Client: The target is an XRE-family HTH domain transcriptional regulator from Selenomonas.

Target sequence: MTELSKNLQHIRAARGLRQQDVADGLGINRATYANYEAGQRSPNHVMLMKLAALFQVHVDDLLGFRPDESHLLPEEISLLERFRRLPVAKRAFFSRWVDFELQDNPNIDKKEPPFSSK

Starting nanobody sequence: EVQLVESGGGLVQAGGSLRLSCAASGSIFRFLAQRWYRQAPGKQRELVASIHMFGDTTYVDSVKGRFTISRDNAENTLYLQMNSLKPEDTAVYYCWDSRIGRSAESYWGQGTQVTVSS

Consultant: All structures and binding effects discussed here are computed predictions, not measurements.

Client: What does mutating the binder's Ser103 to Gly, in CDR3, do?

Consultant: It is predicted to boost binding, and it is carried forward. Serine rests against the target's Gly16, whereas glycine only grazes target Arg15, Gly16 and Leu17. Such faint contacts hardly explain the gain, though glycine's flexibility may help CDR3 settle beside this loop.

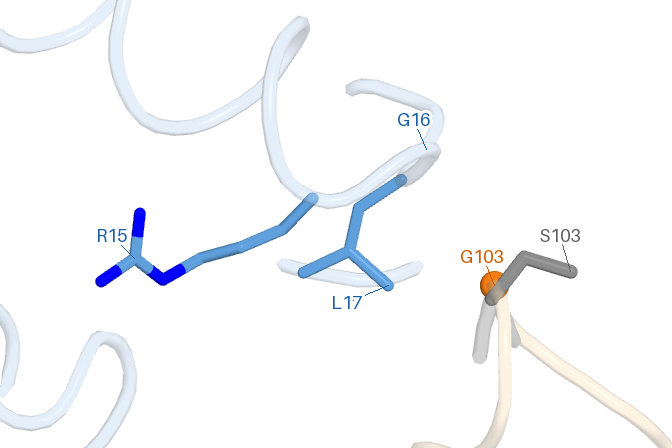
Ser103 to Gly beside target Arg15, Gly16 and Leu17, with the old residue gray, the new one orange and the target blue. In every panel, a dashed line is a polar contact in that particular model; the description keeps to bonds found in a majority of the models.

Client: What about Arg30 to Leu in CDR1 with Ala104 to His in CDR3?

Consultant: The modelled interface deteriorates relative to the best design so far, so neither is kept. Leu30 still meets target Gln56 but loses arginine's hydrogen bond to the backbone of target Leu54. His104 keeps alanine's contact with target Asp21 and adds a hydrogen bond. Elsewhere, binder Ile100 settles against target Leu17, but binder Phe54 leaves target Leu54, and binder Asp56 loses its salt bridge to target Lys50. Either mutation could be responsible.

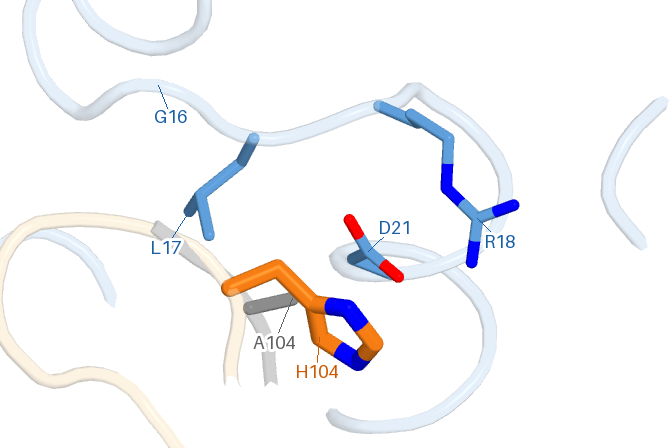
Ala104 to His near target Gly16, Leu17, Arg18 and Asp21.

Client: How does Leu32 to Ser in CDR1 fare?

Consultant: It is predicted to diminish binding sharply, so leucine stays. Leu32 lies against the target's helical residues Asp21, Gly25 and Leu54, while the mutant cannot be placed reliably. Small, polar serine probably leaves that surface uncovered.

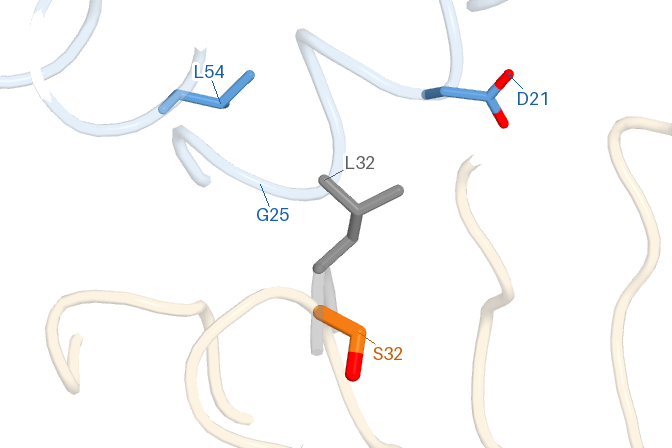
Leu32 to Ser, overlaid on the earlier pose, with target Asp21, Gly25 and Leu54.

Client: And Met53 to Phe in CDR2?

Consultant: The modelled interface deteriorates severely, and the mutation is dropped. Met53 forms a backbone-to-backbone hydrogen bond with target Gly25 and nestles against Gly25 and Leu54. With phenylalanine, no dependable arrangement emerges. A rigid ring may not fit where a flexible chain does.

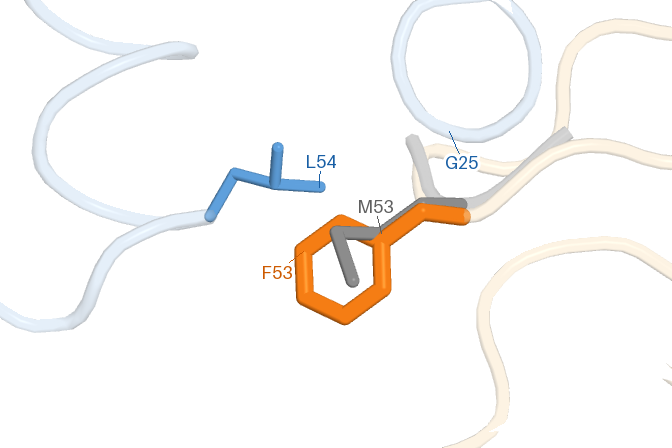
Met53 to Phe beside target Gly25 and Leu54.

Client: What happens with Arg35 to Trp in CDR1?

Consultant: Predicted binding diminishes greatly, so arginine stays. It forms a salt bridge with target Asp24, whereas the mutant's placement is uncertain. Tryptophan removes a positive charge and adds a broad ring, and either could hurt.

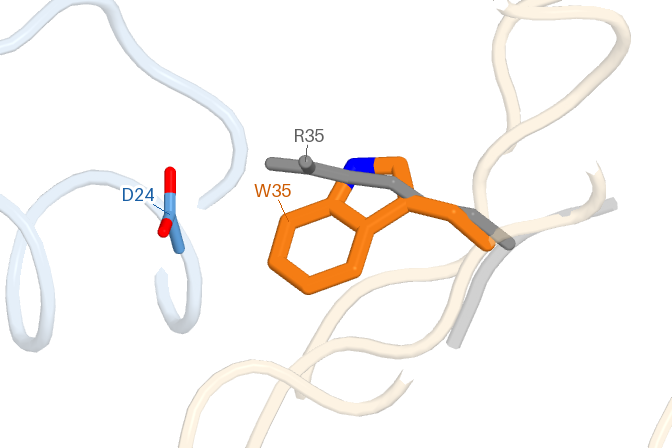
Arg35 to Trp with target Asp24.

Client: What about Phe54 to Met in CDR2?

Consultant: This mutant is set aside because the modelled interface deteriorates markedly. The binder's Phe54 sits against target Leu26, Lys50, Ala53 and Leu54, and methionine yields no convincing complex. This largely nonpolar patch seems to need the ring's shape as well as its hydrophobicity.

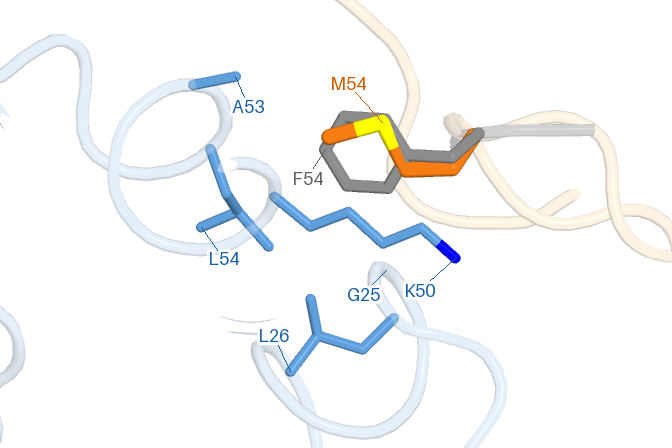
Phe54 to Met, overlaid on the earlier pose, with target Leu26, Lys50, Ala53 and Leu54.

Client: How does Arg102 to Tyr in CDR3 compare?

Consultant: Predicted binding is essentially unchanged, so the best design so far stands. Arginine skims target Arg15, while tyrosine leans on target Ala89, and binder Ile100 gains firmer contact with target Leu54. The new contacts bring no evident benefit.

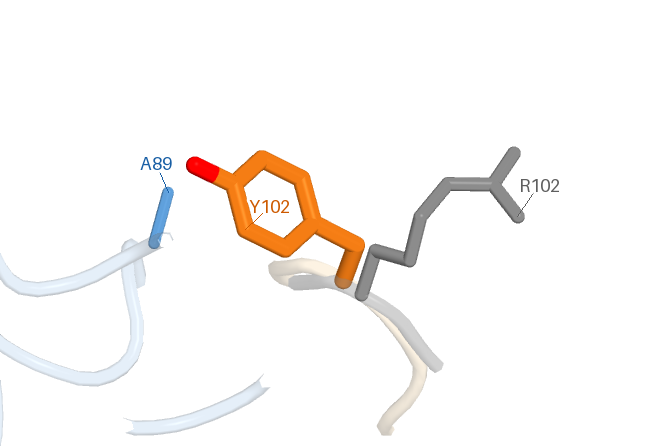
Arg102 to Tyr near target Ala89, with the old binder overlaid on the new pose.

Client: And His52 to Arg with Asp56 to Ile, both in CDR2?

Consultant: Together they are predicted to diminish binding steeply, and both are dropped. His52 hydrogen-bonds to the backbone of target Asp24 and contacts target Gly27, while Asp56 pairs with target Lys50. The mutant has no trustworthy pose. Isoleucine cannot make that salt bridge, and arginine may be too long for histidine's role, but their effects cannot be separated.

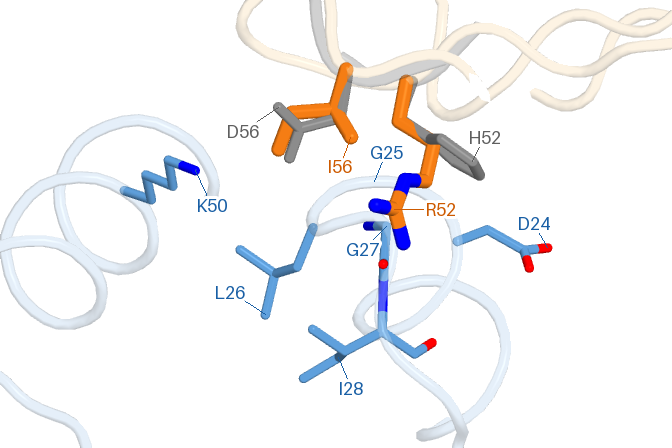
His52 to Arg and Asp56 to Ile, overlaid on the earlier pose, with target Asp24, Gly27 and Lys50.

Client: What does Leu32 to Tyr in CDR1 do?

Consultant: The modelled interface deteriorates greatly, so leucine remains. Its fit against target Asp21, Gly25 and Leu54 gives way to an uncertain placement. Since both smaller serine and larger tyrosine fare badly, a medium-sized nonpolar side chain appears to suit this spot.

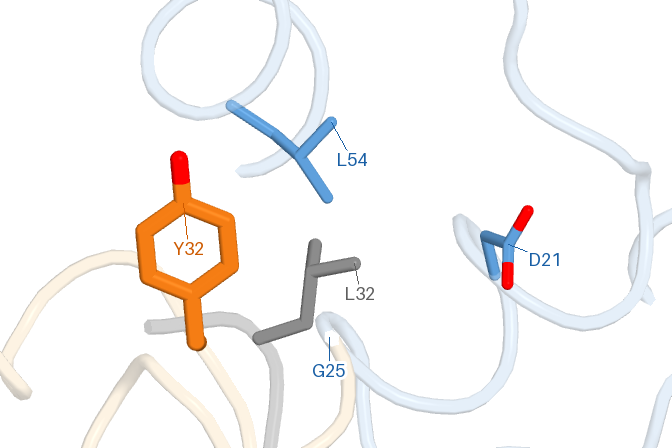
Leu32 to Tyr, overlaid on the earlier pose, with target Asp21, Gly25 and Leu54.

Client: What about Ile100 to Trp in CDR3?

Consultant: It is predicted to diminish binding heavily and is not kept. Isoleucine only brushes target Leu17 and Leu54. Tryptophan spreads over target Arg15, Leu17, Phe55 and Gln56 and hydrogen-bonds to the Arg15 backbone. These richer contacts do not explain the loss, though accommodating the ring might strain CDR3.

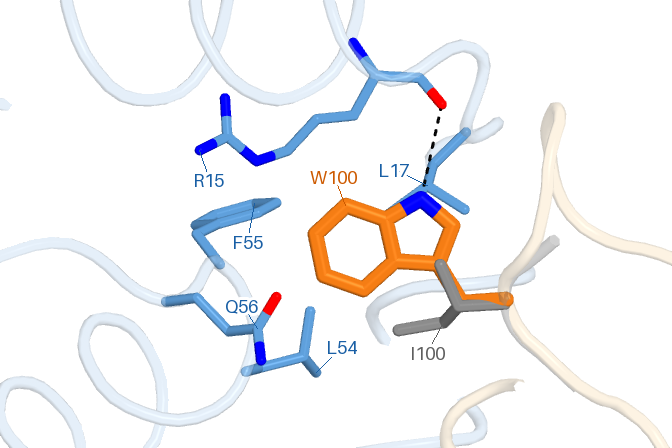
Ile100 to Trp among target Arg15, Leu17, Leu54, Phe55 and Gln56.

Client: How do Arg35 to Ile in CDR1 and Phe54 to Leu in CDR2 fare together?

Consultant: The modelled interface deteriorates drastically, and neither is retained. The mutant cannot be positioned with confidence. Isoleucine lacks the charge that pairs with target Asp24, and leucine offers less surface to the patch around target Leu26 and Ala53. Either or both may matter.

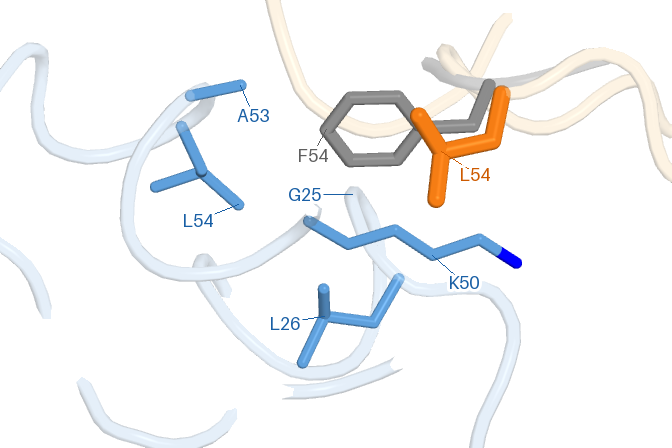
Phe54 to Leu, overlaid on the earlier pose, with target Leu26, Lys50, Ala53 and Leu54.

Client: And Ser98 to Lys in CDR3?

Consultant: The modelled interface improves, and Lys98 joins Gly103 in the best design so far. Serine makes no lasting target contact, but the longer lysine forms salt bridges with Asp21 and Asp24, about a turn apart on a target helix. Binder Ile100 also closes onto target Leu17. These gains apparently outweigh any repulsion from the target's nearby Arg18.

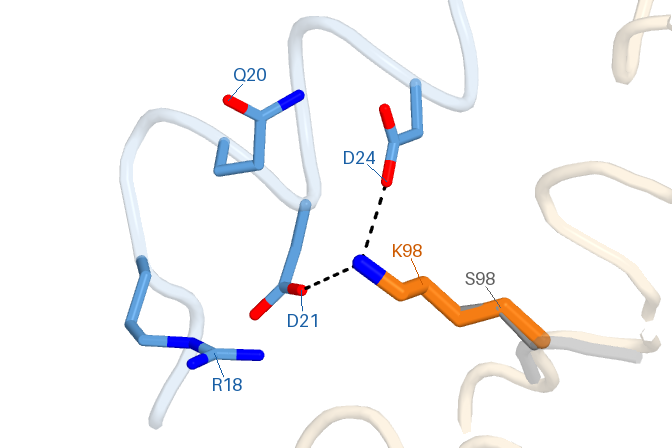
Ser98 to Lys with target Arg18, Gln20, Asp21 and Asp24.

Client: What happens with Met53 to Asn in CDR2?

Consultant: Predicted binding diminishes sharply, so methionine stays. Asparagine preserves the backbone hydrogen bond and contact with target Gly25 but no longer reaches target Leu54, and binder Ile100 loses its hold on target Leu17. The backbone bond thus seems insufficient without methionine's nonpolar reach.

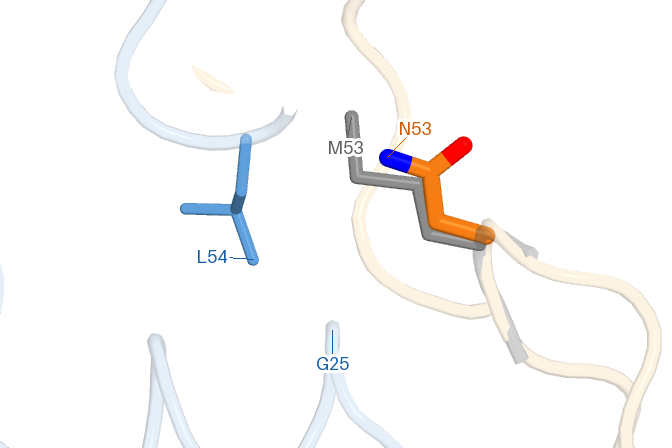
Met53 to Asn beside target Gly25 and Leu54.

Client: What about His52 to Leu in CDR2 with Gly103 to Leu in CDR3?

Consultant: The modelled interface deteriorates severely, and both are discarded. No reliable pose emerges. Leu52 cannot offer a side-chain hydrogen bond to the backbone of target Asp24, and Leu103 may crowd the target loop around Gly16, which glycine merely skirts. Neither mutation can be singled out.

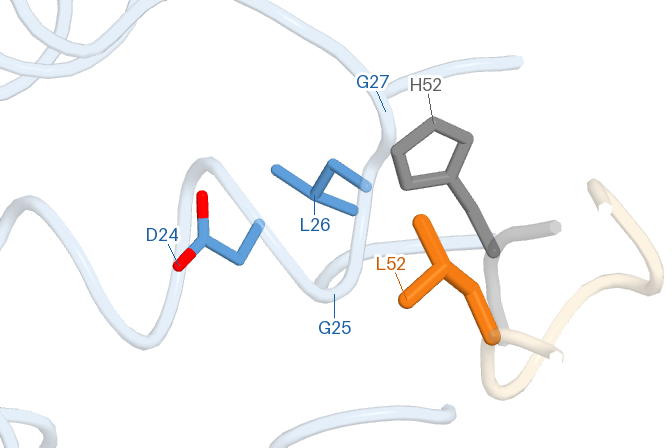
His52 to Leu with target Asp24, Gly25, Leu26 and Gly27.

Client: And Phe31 to Val with Arg35 to Lys, both in CDR1?

Consultant: The pair is predicted to boost binding, and both enter the best design so far. Neither residue at position 31 touches the target consistently, and Lys35 has only glancing contact with target Asp24, where arginine forms a salt bridge. The contacts leave the gain unexplained, but that bridge appears dispensable, perhaps because binder Lys98 also engages Asp24.

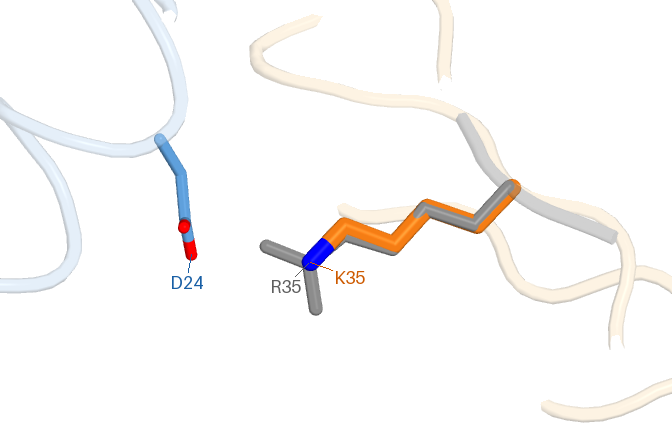
Arg35 to Lys with target Asp24.

Client: What does Ser106 to Glu in CDR3 do?

Consultant: The modelled interface is about as good as before, so serine stays. It has no persistent target contact, while glutamate forms a salt bridge with target Arg18. The attraction may only repay the cost of drawing both charges away from water.

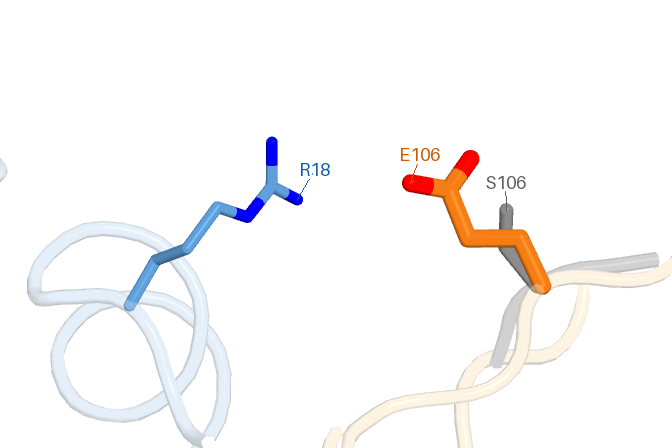
Ser106 to Glu with target Arg18.

Client: How does Lys35 to Arg in CDR1 fare?

Consultant: Predicted binding holds roughly level, and lysine is retained. Arginine restores the salt bridge to target Asp24 with no clear advantage. Because this mutant still carries Val31, the earlier paired gain probably comes from Phe31 to Val, perhaps through an effect on the shape of CDR1.

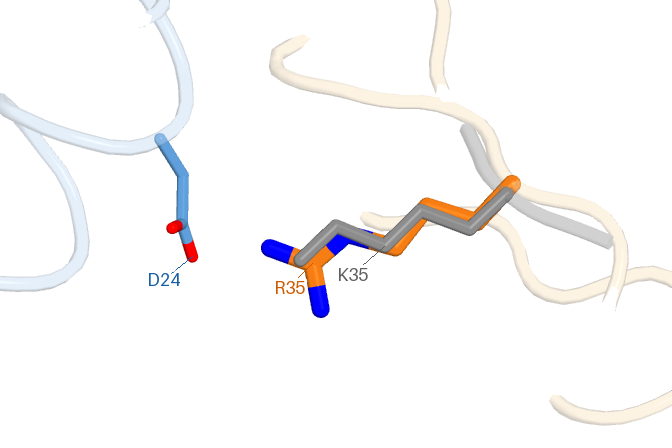
Lys35 to Arg with target Asp24.

Client: Which design is best overall?

Consultant: It combines Phe31 to Val, Arg35 to Lys, Ser98 to Lys and Ser103 to Gly. Together they are predicted to boost binding greatly over the start, although confidence in the modelled interface is only moderate.

Final sequence: EVQLVESGGGLVQAGGSLRLSCAASGSIFRVLAQKWYRQAPGKQRELVASIHMFGDTTYVDSVKGRFTISRDNAENTLYLQMNSLKPEDTAVYYCWDKRIGRGAESYWGQGTQVTVSS

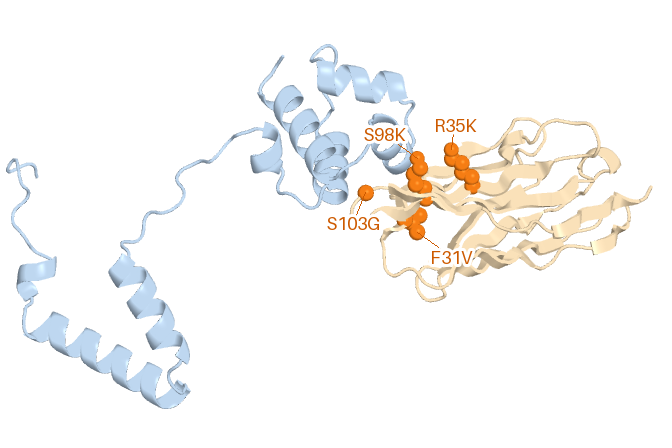
The whole final complex, with the target pale blue, the binder pale orange and side chains that differ from the start as orange spheres.

Client: What does this target want from a binder?

Consultant: The predictions favor closely fitted nonpolar side chains over the target's Gly25, Leu26, Ala53 and Leu54. On the binder, that means medium-sized Leu32, flexible Met53 and aromatic Phe54. They also favor Lys98 facing target Asp21 and Asp24, lysine or arginine at position 35, glycine at 103 and probably valine at 31.

Around these, binder Arg30 and His52 hydrogen-bond to the target's backbone, and binder Asp56 pairs with target Lys50. They look worth keeping, though the evidence comes only from paired mutations.

The predictions argue against aromatic rings at binder positions 32, 35, 53 and 100, small polar residues at 32 and 53, and methionine at 54. They give no reason to add contacts for their own sake: Tyr102 and Glu106 both reach the target without improving predicted binding.